The target was a RelE/StbE family addiction module toxin from Bacteroides. The site of interest covered several of its beta strands and the adjoining loops and helices.

Target sequence: MAKQVIWSLVAKKQLKEAFQILKLKNGNNEVGEVLYVQLQNILHRISMNPFIGQTTEVENIRYIIPHPGYTLFYRHSLKKIEVVVLWDNRLKMGELKVIPKKE

The starting binder was a 125-residue nanobody: QVQLVESGGGLVQAGGSLRLSCAASGSTFILLPMGWYRQAPGKQRELVAAIRLGGVTKYADSVKGRFTISRGNAKNTVYLQMNSLSVEDTAVYYCAALLLEIDDDGTKFVEELYWGQGTQVTVSS

Predicted starting complex, target first:
Amino acid sequence: MAKQVIWSLVAKKQLKEAFQILKLKNGNNEVGEVLYVQLQNILHRISMNPFIGQTTEVENIRYIIPHPGYTLFYRHSLKKIEVVVLWDNRLKMGELKVIPKKE
Amino acid sequence: QVQLVESGGGLVQAGGSLRLSCAASGSTFILLPMGWYRQAPGKQRELVAAIRLGGVTKYADSVKGRFTISRGNAKNTVYLQMNSLSVEDTAVYYCAALLLEIDDDGTKFVEELYWGQGTQVTVSS
């Protein structure tokens, strides 16, 4: 039986930010629309089998990468899948213009 | 408290190899991108290599082809394999990681950058 999928407030905000970033980078909505379809498809699959994502150090939180710029973190329970974070994969370290703050 | 612990540094002759490792210790966090920076005497700290979830890597031009960053089977660990070392690679190497804390009930989200204390790599000619 497919589990109910819900989005945290944090993840909803992150999705909006992702659309804005992708629109600015590409000059149109096409990449954002692809991301949305990829998220819908992968969340449907997760709702049927919550274990298809990779494990994390936090019990019942898993991740999957639906698109090269984003990591979807979700929590699973008996009846639901909660999207807890849609994280932007741009490495602050790997894309750094920022000097490390060690001092 | 979260700590990043480096190991594997030391003294090696030019042309040799070293493998650095970095492990994050603590509880209730998810390890996001990890990487290595280095700082030679009198120079600014520079990125050496980084790895994101999903395995995407980035390298400084000066180490491409010689150094390889990877994540271990334990998700809290990253390695830097350093081959064909030269005296110019002598530096203190710092592990860095972006840690994501998500509490058990999902009401908190904290994202912080952590640094290790550094491990000395010395290459003799």
């Amino acid at each position: 039986m497919a589990k109910q999928v819900i989005w945290s407030l944090v993840a909803k905000k992150q999705l909006k930010e992702a659309f804005q970033i992708l629109k600015l980078k590409n000059g149109n909505n096409e990449v954002g629309e692809v991301l949305y379809v990829q998220l819908q498809n992968i969340l449907h699959r997760i709702s049927m089998n919550p274990f298809i994502g990779q494990t994390t150090e936090v019990e019942n939180i898993r991740y999957i990468i639906p698109h090269p710029g984003y990591t979807l973190f979700y929590r699973h329970s008996l009846k639901k899948i909660e999207v807890v974070v849609l994280w932007d994969n741009r490495l602050k370290m790997g894309e750094l213009k920022v000097i490390p703050k060690k001092e | 408290q979260v700590q990043l612990v480096e190991s594997g540094g030391g003294l090696v002759q030019a042309g040799g190899s070293l493998r650095l490792s970095c492990a994050a210790s603590g509880s209730t966090f998810i390890l996001l991108p990890m990487g290595w920076y280095r700082q030679a005497p009198g120079k600014q700290r520079e990125l050496v290599a980084a790895i994101r979830l999903g395995g995407v890597t980035k390298y400084a031009d000066s180490v491409k082809g010689r150094f390889t960053i990877s994540r271990g089977n334990a998700k809290n660990t990253v390695y830097l394999q350093m081959n064909s070392l030269s005296v110019e690679d002598t530096a203190v190497y710092y592990c860095a990681a972006l840690l994501l804390e998500i509490d058990d009930d999902g009401t908190k989200f904290v994202e912080e950058l952590y640094w290790g204390q550094g491990t000395q790599v010395t290459v003799s000619s």

Residues were numbered sequentially along each chain, without an antibody numbering scheme. All structures and changes in binding were computed, and none was measured. The starting nanobody could not be placed reliably on the target.

## Arg52 and Val56

The first mutant changed arginine 52 to threonine and valine 56 to isoleucine in CDR2, the second of the nanobody's three binding loops. Neither original residue had known contacts. The mutant was predicted to be a weaker binder than the start, which remained the running best. Its placement was also uncertain, leaving the loss unexplained.

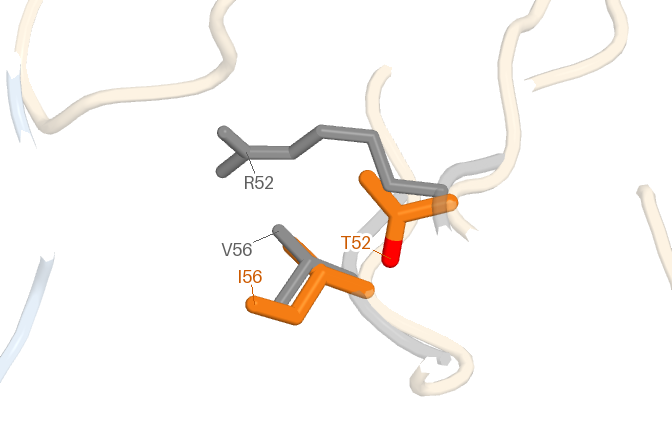
Arginine 52 to threonine and valine 56 to isoleucine are overlaid, with old side chains gray, new ones orange and no target residue (otherwise blue) near enough to draw. Dashes in these pictures mark polar contacts in a single prediction; only those that persist from model to model count as bonds in the text.

## Leu53

Mutating leucine 53 to glycine removed a CDR2 side chain whose partners were unknown. Affinity was estimated to be lower than that of the running best. No reliable binding mode emerged, but lost hydrophobic surface or added flexibility may have contributed.

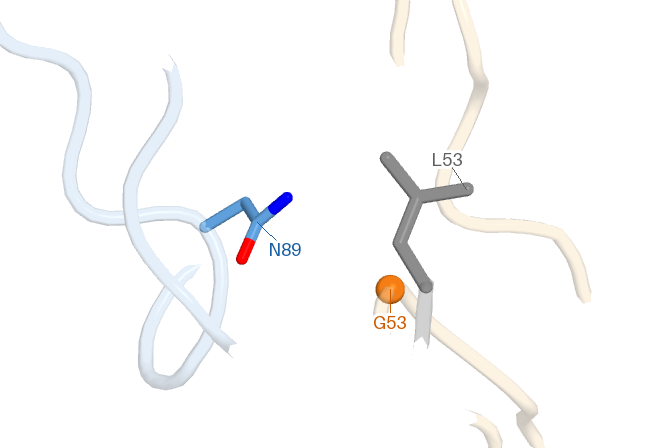
Leucine 53 to glycine is overlaid near target Asn89.

## Ile30

In CDR1, isoleucine 30 to alanine shortened another side chain without assigned contacts. Predicted binding worsened. The complex stayed unresolved, so a need for hydrophobic bulk here was only a tentative inference.

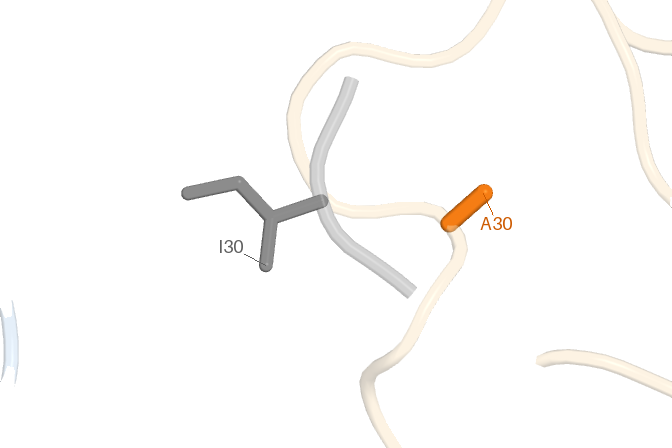
Isoleucine 30 to alanine is overlaid, with no target residue in range.

## Pro33 and Phe109

This mutant combined proline 33 to isoleucine in CDR1 with phenylalanine 109 to tyrosine in CDR3, both at positions without defined contacts. It outperformed the running best in modelled binding and replaced it.

The nanobody now had a defined position. Its Ile33 lay against target Trp87, Lys92, Met93 and Leu96, while its Tyr109 touched target Val84 and Val85 and hydrogen-bonded to target Arg75. Isoleucine plausibly suited that largely nonpolar patch, and tyrosine supplied a hydroxyl that phenylalanine lacks, but their contributions could not be separated.

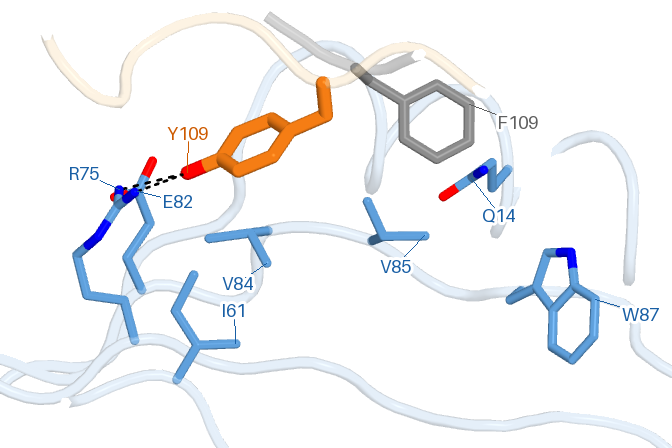
Phenylalanine 109 to tyrosine is shown among target residues including Arg75, Val84 and Val85.

## Gly106

Glycine 106 to aspartate altered a CDR3 residue whose backbone hydrogen-bonded to target Arg75. The mutant was predicted to be about as effective a binder as the running best and was not kept. Asp106 rested against that arginine without a salt bridge, apparently exchanging one contact for another of similar worth.

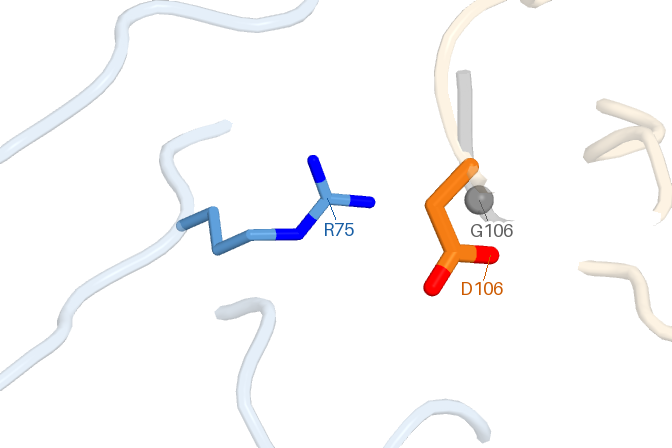
Glycine 106 to aspartate is shown beside target Arg75.

## Ile30 and Arg52

Isoleucine 30 to leucine was paired with arginine 52 to asparagine. The isoleucine had touched target Thr56, Val58 and Phe73, and the arginine target Trp87, Asn89 and Met93. Estimated affinity fell below that of the running best, and the nanobody could no longer be placed with confidence. Either mutation could have disturbed the packing.

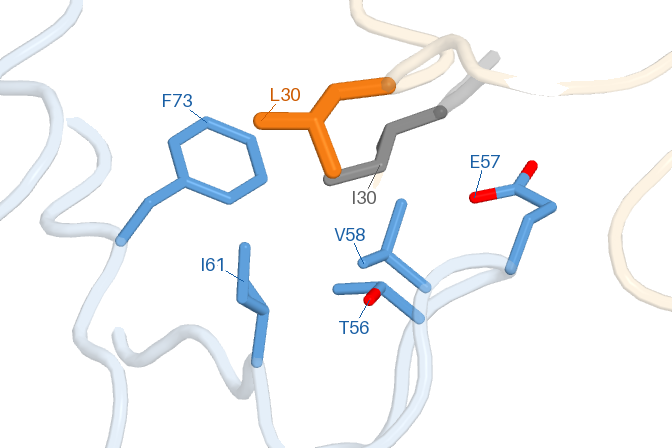
Isoleucine 30 to leucine appears with target Thr56, Glu57, Val58, Ile61 and Phe73.

## Leu53

Leucine 53 to lysine put a charge where the binder met target Tyr63 and Phe73. Predicted binding held, and the running best was unchanged. Lys53 kept those aromatic contacts, probably through its hydrocarbon stem, and formed a salt bridge with target Glu57. The cost of stripping water from the charges may have offset their attraction.

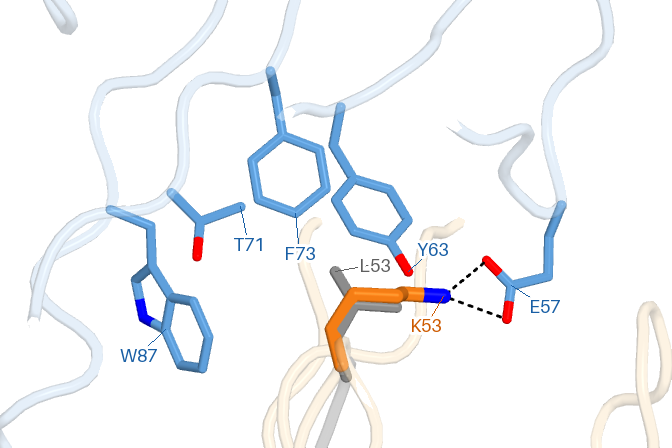
Leucine 53 to lysine appears with target Glu57, Tyr63, Thr71, Phe73 and Trp87.

## Ile30 and Gly106

Isoleucine 30 to asparagine accompanied glycine 106 to tyrosine. The isoleucine had contacted target Thr56, Val58 and Phe73, and the glycine backbone had bonded to target Arg75. In computed binding, the mutant greatly underperformed the running best. It had no dependable placement. A polar amide on a nonpolar patch, a bulky ring in place of flexible glycine, or both could have been responsible.

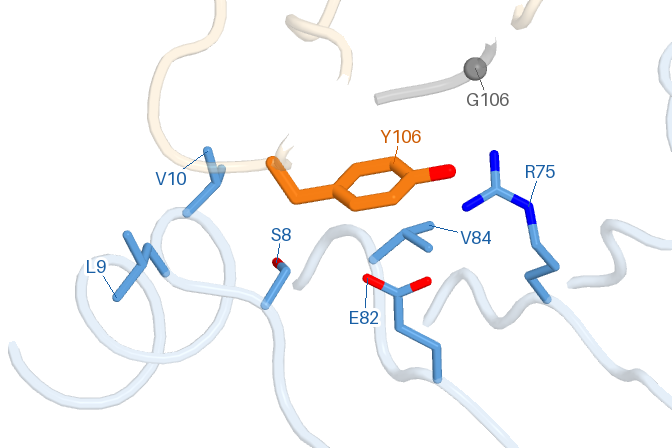
Glycine 106 to tyrosine is superimposed on the earlier complex near target Val10, Arg75, Glu82 and Val84.

## Leu100

Leucine 100 to isoleucine reshaped a CDR3 side chain that touched target Val85. The mutant was expected to bind about as well as the running best and was not retained. Ile100 reached target Phe73 as well as Val85. Gains and losses elsewhere may have cancelled: binder Ile30 reached target Ile61, for example, but binder Glu111 lost its hydrogen bond to target Trp87.

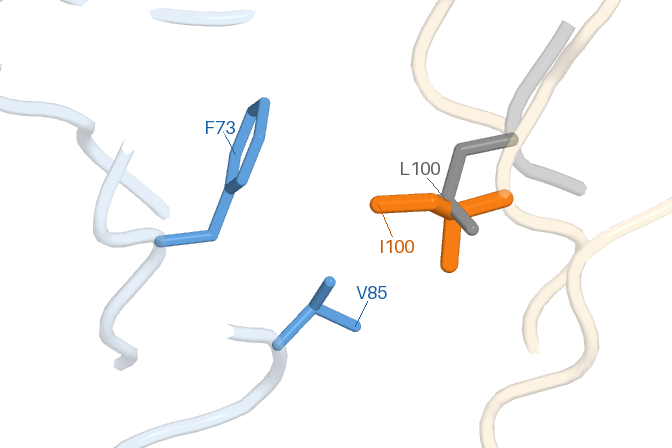
Leucine 100 to isoleucine is shown with target Phe73 and Val85.

## Thr28

Threonine 28 to glycine removed a CDR1 side chain that rested on target Val58. Affinity was estimated to be higher, and this mutant became the running best. Gly28 only grazed the valine, so contacts did not explain the gain. Glycine may have let the loop adopt a less strained shape.

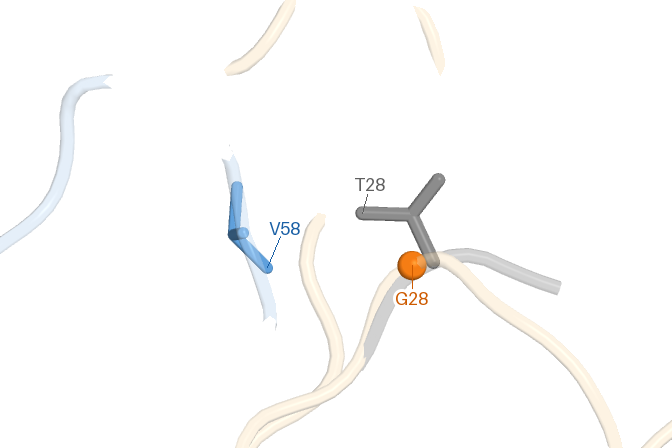
Threonine 28 to glycine is shown beside target Val58.

## Leu53 and Leu100

This mutant changed leucine 53 to valine and leucine 100 to phenylalanine. The former had touched target Tyr63 and Phe73, and the latter target Val85. Predicted binding improved, and both mutations entered the running best.

The new residues kept those partners, with Val53 adding target Trp87 and Phe100 adding target Phe73. The backbone of binder Gly54 gained a hydrogen bond to target Tyr63, although binder Gly106 and Tyr109 lost theirs to target Arg75. A closer fit around the target's aromatic rings probably outweighed the losses, but neither mutation could be credited alone.

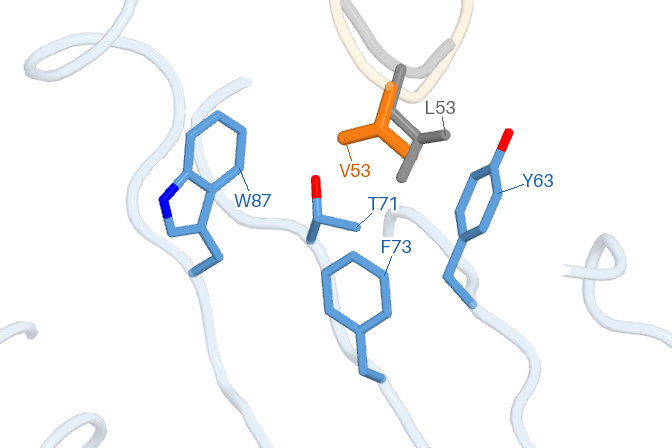
Leucine 53 to valine appears with target Tyr63, Thr71, Phe73 and Trp87.

## Ile30

Isoleucine 30 to leucine was next made alone, at a residue now contacting target Thr56, Val58, Ile61 and Phe73. The mutant underperformed the running best in modelled binding. Leu30 kept the same partners, but contacts disappeared elsewhere, including binder Phe100 with target Phe73 and binder Ile102 with target Val84. Moving the side chain's branch point may have shifted the wider interface.

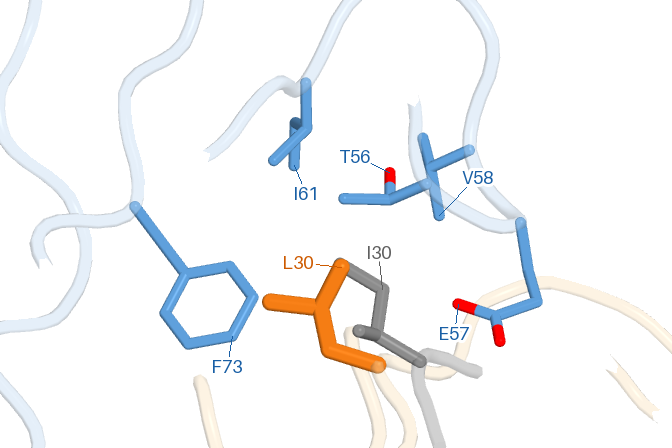
Isoleucine 30 to leucine is shown with target Thr56, Glu57, Val58, Ile61 and Phe73.

## Lys58

Lysine 58 to asparagine shortened a CDR2 side chain lying against target Met93. The mutant was predicted to be a weaker binder than the running best. Asn58 made no persistent contact, and binder Arg52 also lost touch with the methionine. Lysine's long hydrocarbon stem probably provided packing that asparagine could not.

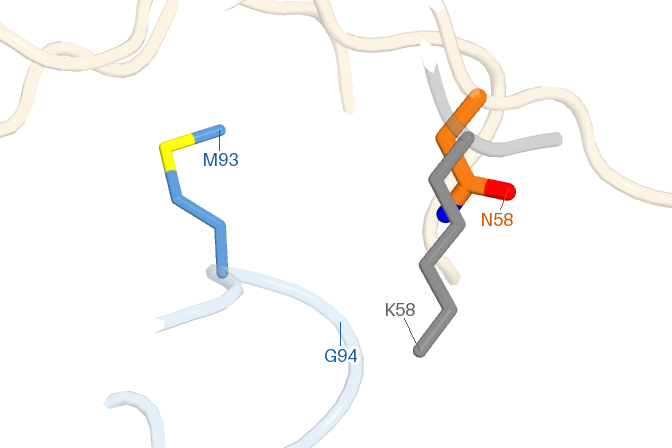
Lysine 58 to asparagine is shown near target Met93 and Gly94.

## Leu32 and Leu98

Leucine 32 to isoleucine in CDR1 was combined with leucine 98 to isoleucine in CDR3. Leu32 had sat against target Phe73 and Trp87, whereas Leu98 only brushed the tryptophan. Estimated affinity was lower than that of the running best. Ile32 kept its partners and Ile98 engaged target Trp87 and Leu96, but binder Val53 lost the tryptophan. Branching nearer the backbone at either position may have impaired the fit around that ring.

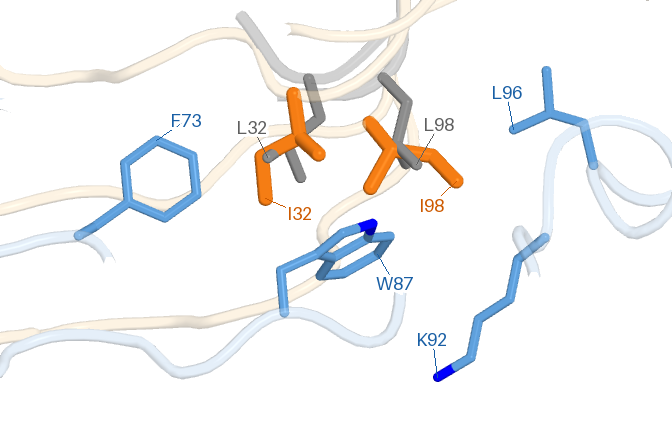
Leucine 32 to isoleucine and leucine 98 to isoleucine appear with target Phe73, Trp87, Lys92 and Leu96.

## Gly28 and Ile30

Glycine 28 to tryptophan and isoleucine 30 to tyrosine added aromatic rings to CDR1. The glycine had skimmed target Val58, and the isoleucine had met target Thr56, Val58, Ile61 and Phe73. Predicted binding worsened sharply.

Trp28 lay against target Val58, while Tyr30 exchanged target Val58 and Ile61 for Glu57 and Tyr63. Binder Leu31 lost its backbone hydrogen bond to target Glu57. The combined bulk probably displaced the loop.

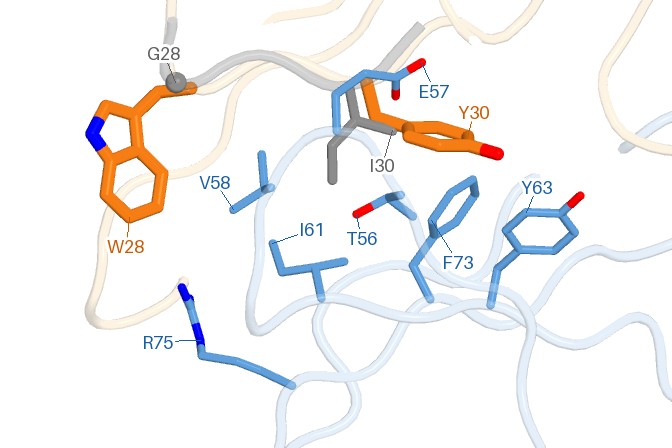
Glycine 28 to tryptophan and isoleucine 30 to tyrosine appear among target residues including Glu57, Val58, Tyr63 and Phe73.

## Gly28 and Tyr109

Glycine 28 to proline was paired with tyrosine 109 to alanine. The glycine had scarcely reached target Val58, while the tyrosine had covered target Val10 and Val85. Computed binding fell far short of the running best. Pro28 and Ala109 made only glancing contacts, and binder Ile30, Phe100 and Ile102 all lost some packing. Removing the ring, stiffening CDR1, or both could have caused the decline.

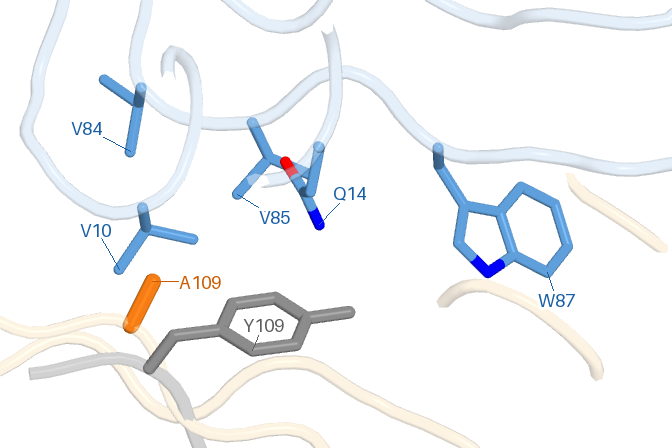
Tyrosine 109 to alanine appears with target Val10, Gln14, Val84, Val85 and Trp87.

## Arg52 and Leu98

This mutant joined arginine 52 to asparagine with leucine 98 to isoleucine. The arginine had contacted target Asn89 and Met93, and the leucine had grazed target Trp87. It was predicted to bind about as well as the running best and was not adopted.

Asn52 touched target Trp87 and Met93 and hydrogen-bonded to the backbone of target Asn89, while Ile98 brushed target Leu96. These contacts may have balanced the backbone hydrogen bonds lost by binder Leu31 and Gly54. The result suggested, without proving it, that the earlier losses involving these mutations arose at binder positions 30 and 32.

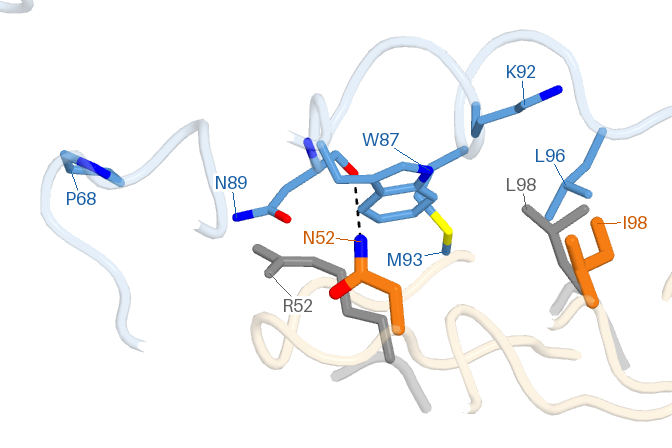
Arginine 52 to asparagine and leucine 98 to isoleucine appear among target residues including Trp87, Asn89, Met93 and Leu96.

## Ile33

Isoleucine 33 to glutamine introduced a polar side chain where the binder met target Trp87, Met93 and Leu96. Affinity was estimated to be lower than that of the running best. Gln33 retained only the methionine, consistent with this patch preferring a nonpolar partner.

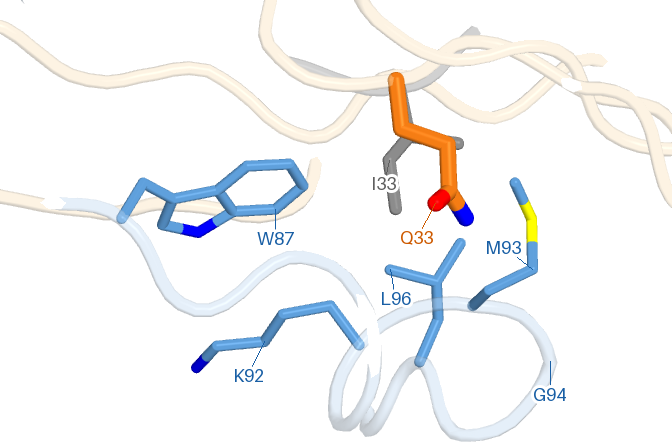
Isoleucine 33 to glutamine appears with target Trp87, Lys92, Met93, Gly94 and Leu96.

## Resulting design

The best design carried threonine 28 to glycine, proline 33 to isoleucine, leucine 53 to valine, leucine 100 to phenylalanine and phenylalanine 109 to tyrosine. Its predicted binding was far better than that of the start, and its interface was modelled with moderate confidence.

Final sequence: QVQLVESGGGLVQAGGSLRLSCAASGSGFILLIMGWYRQAPGKQRELVAAIRVGGVTKYADSVKGRFTISRGNAKNTVYLQMNSLSVEDTAVYYCAALLFEIDDDGTKYVEELYWGQGTQVTVSS

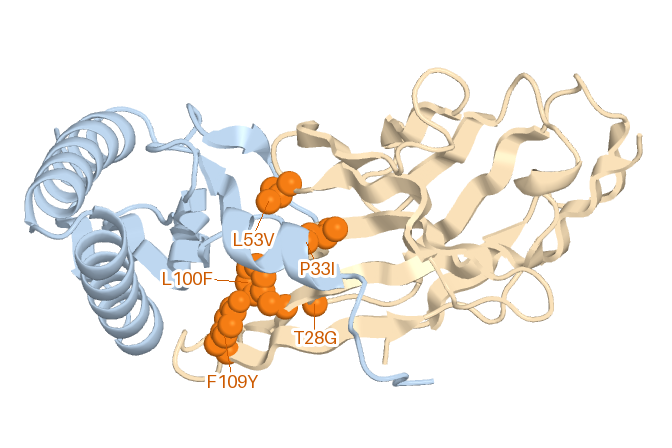
The whole final complex shows the target in pale blue, the binder in pale orange and side chains that differ from the start as orange spheres.

The predictions favored a binder that covered the target's aromatic and aliphatic surface with closely fitting nonpolar side chains. In CDR1, this meant Ile30 against target Val58, Ile61 and Phe73, Leu32 against target Phe73 and Trp87, and Ile33 against target Trp87, Met93 and Leu96, with a flexible glycine at position 28. Binder Val53 and Phe100 were favored as a pair around target Phe73, as was the long Lys58 against target Met93. Binder Tyr109 over target Val10 and Val85 also appeared useful, though it was never varied alone. Polar contacts accompanied this packing, including a salt bridge from framework Arg71 to target Glu57 and hydrogen bonds from the CDR3 backbone to target Arg75, but their value was not isolated.

The predictions argued against replacing binder Ile30, even with leucine, and against glutamine at position 33, glycine at 53 and asparagine at 58. Tryptophan or proline at 28, isoleucine at 32, tyrosine at 106 and alanine at 109 were disfavored on the evidence of double mutants only. Complementary charges near target Glu57 or Arg75 brought no predicted gain, so hydrophobic shape and loop fit appeared to matter more than added charge.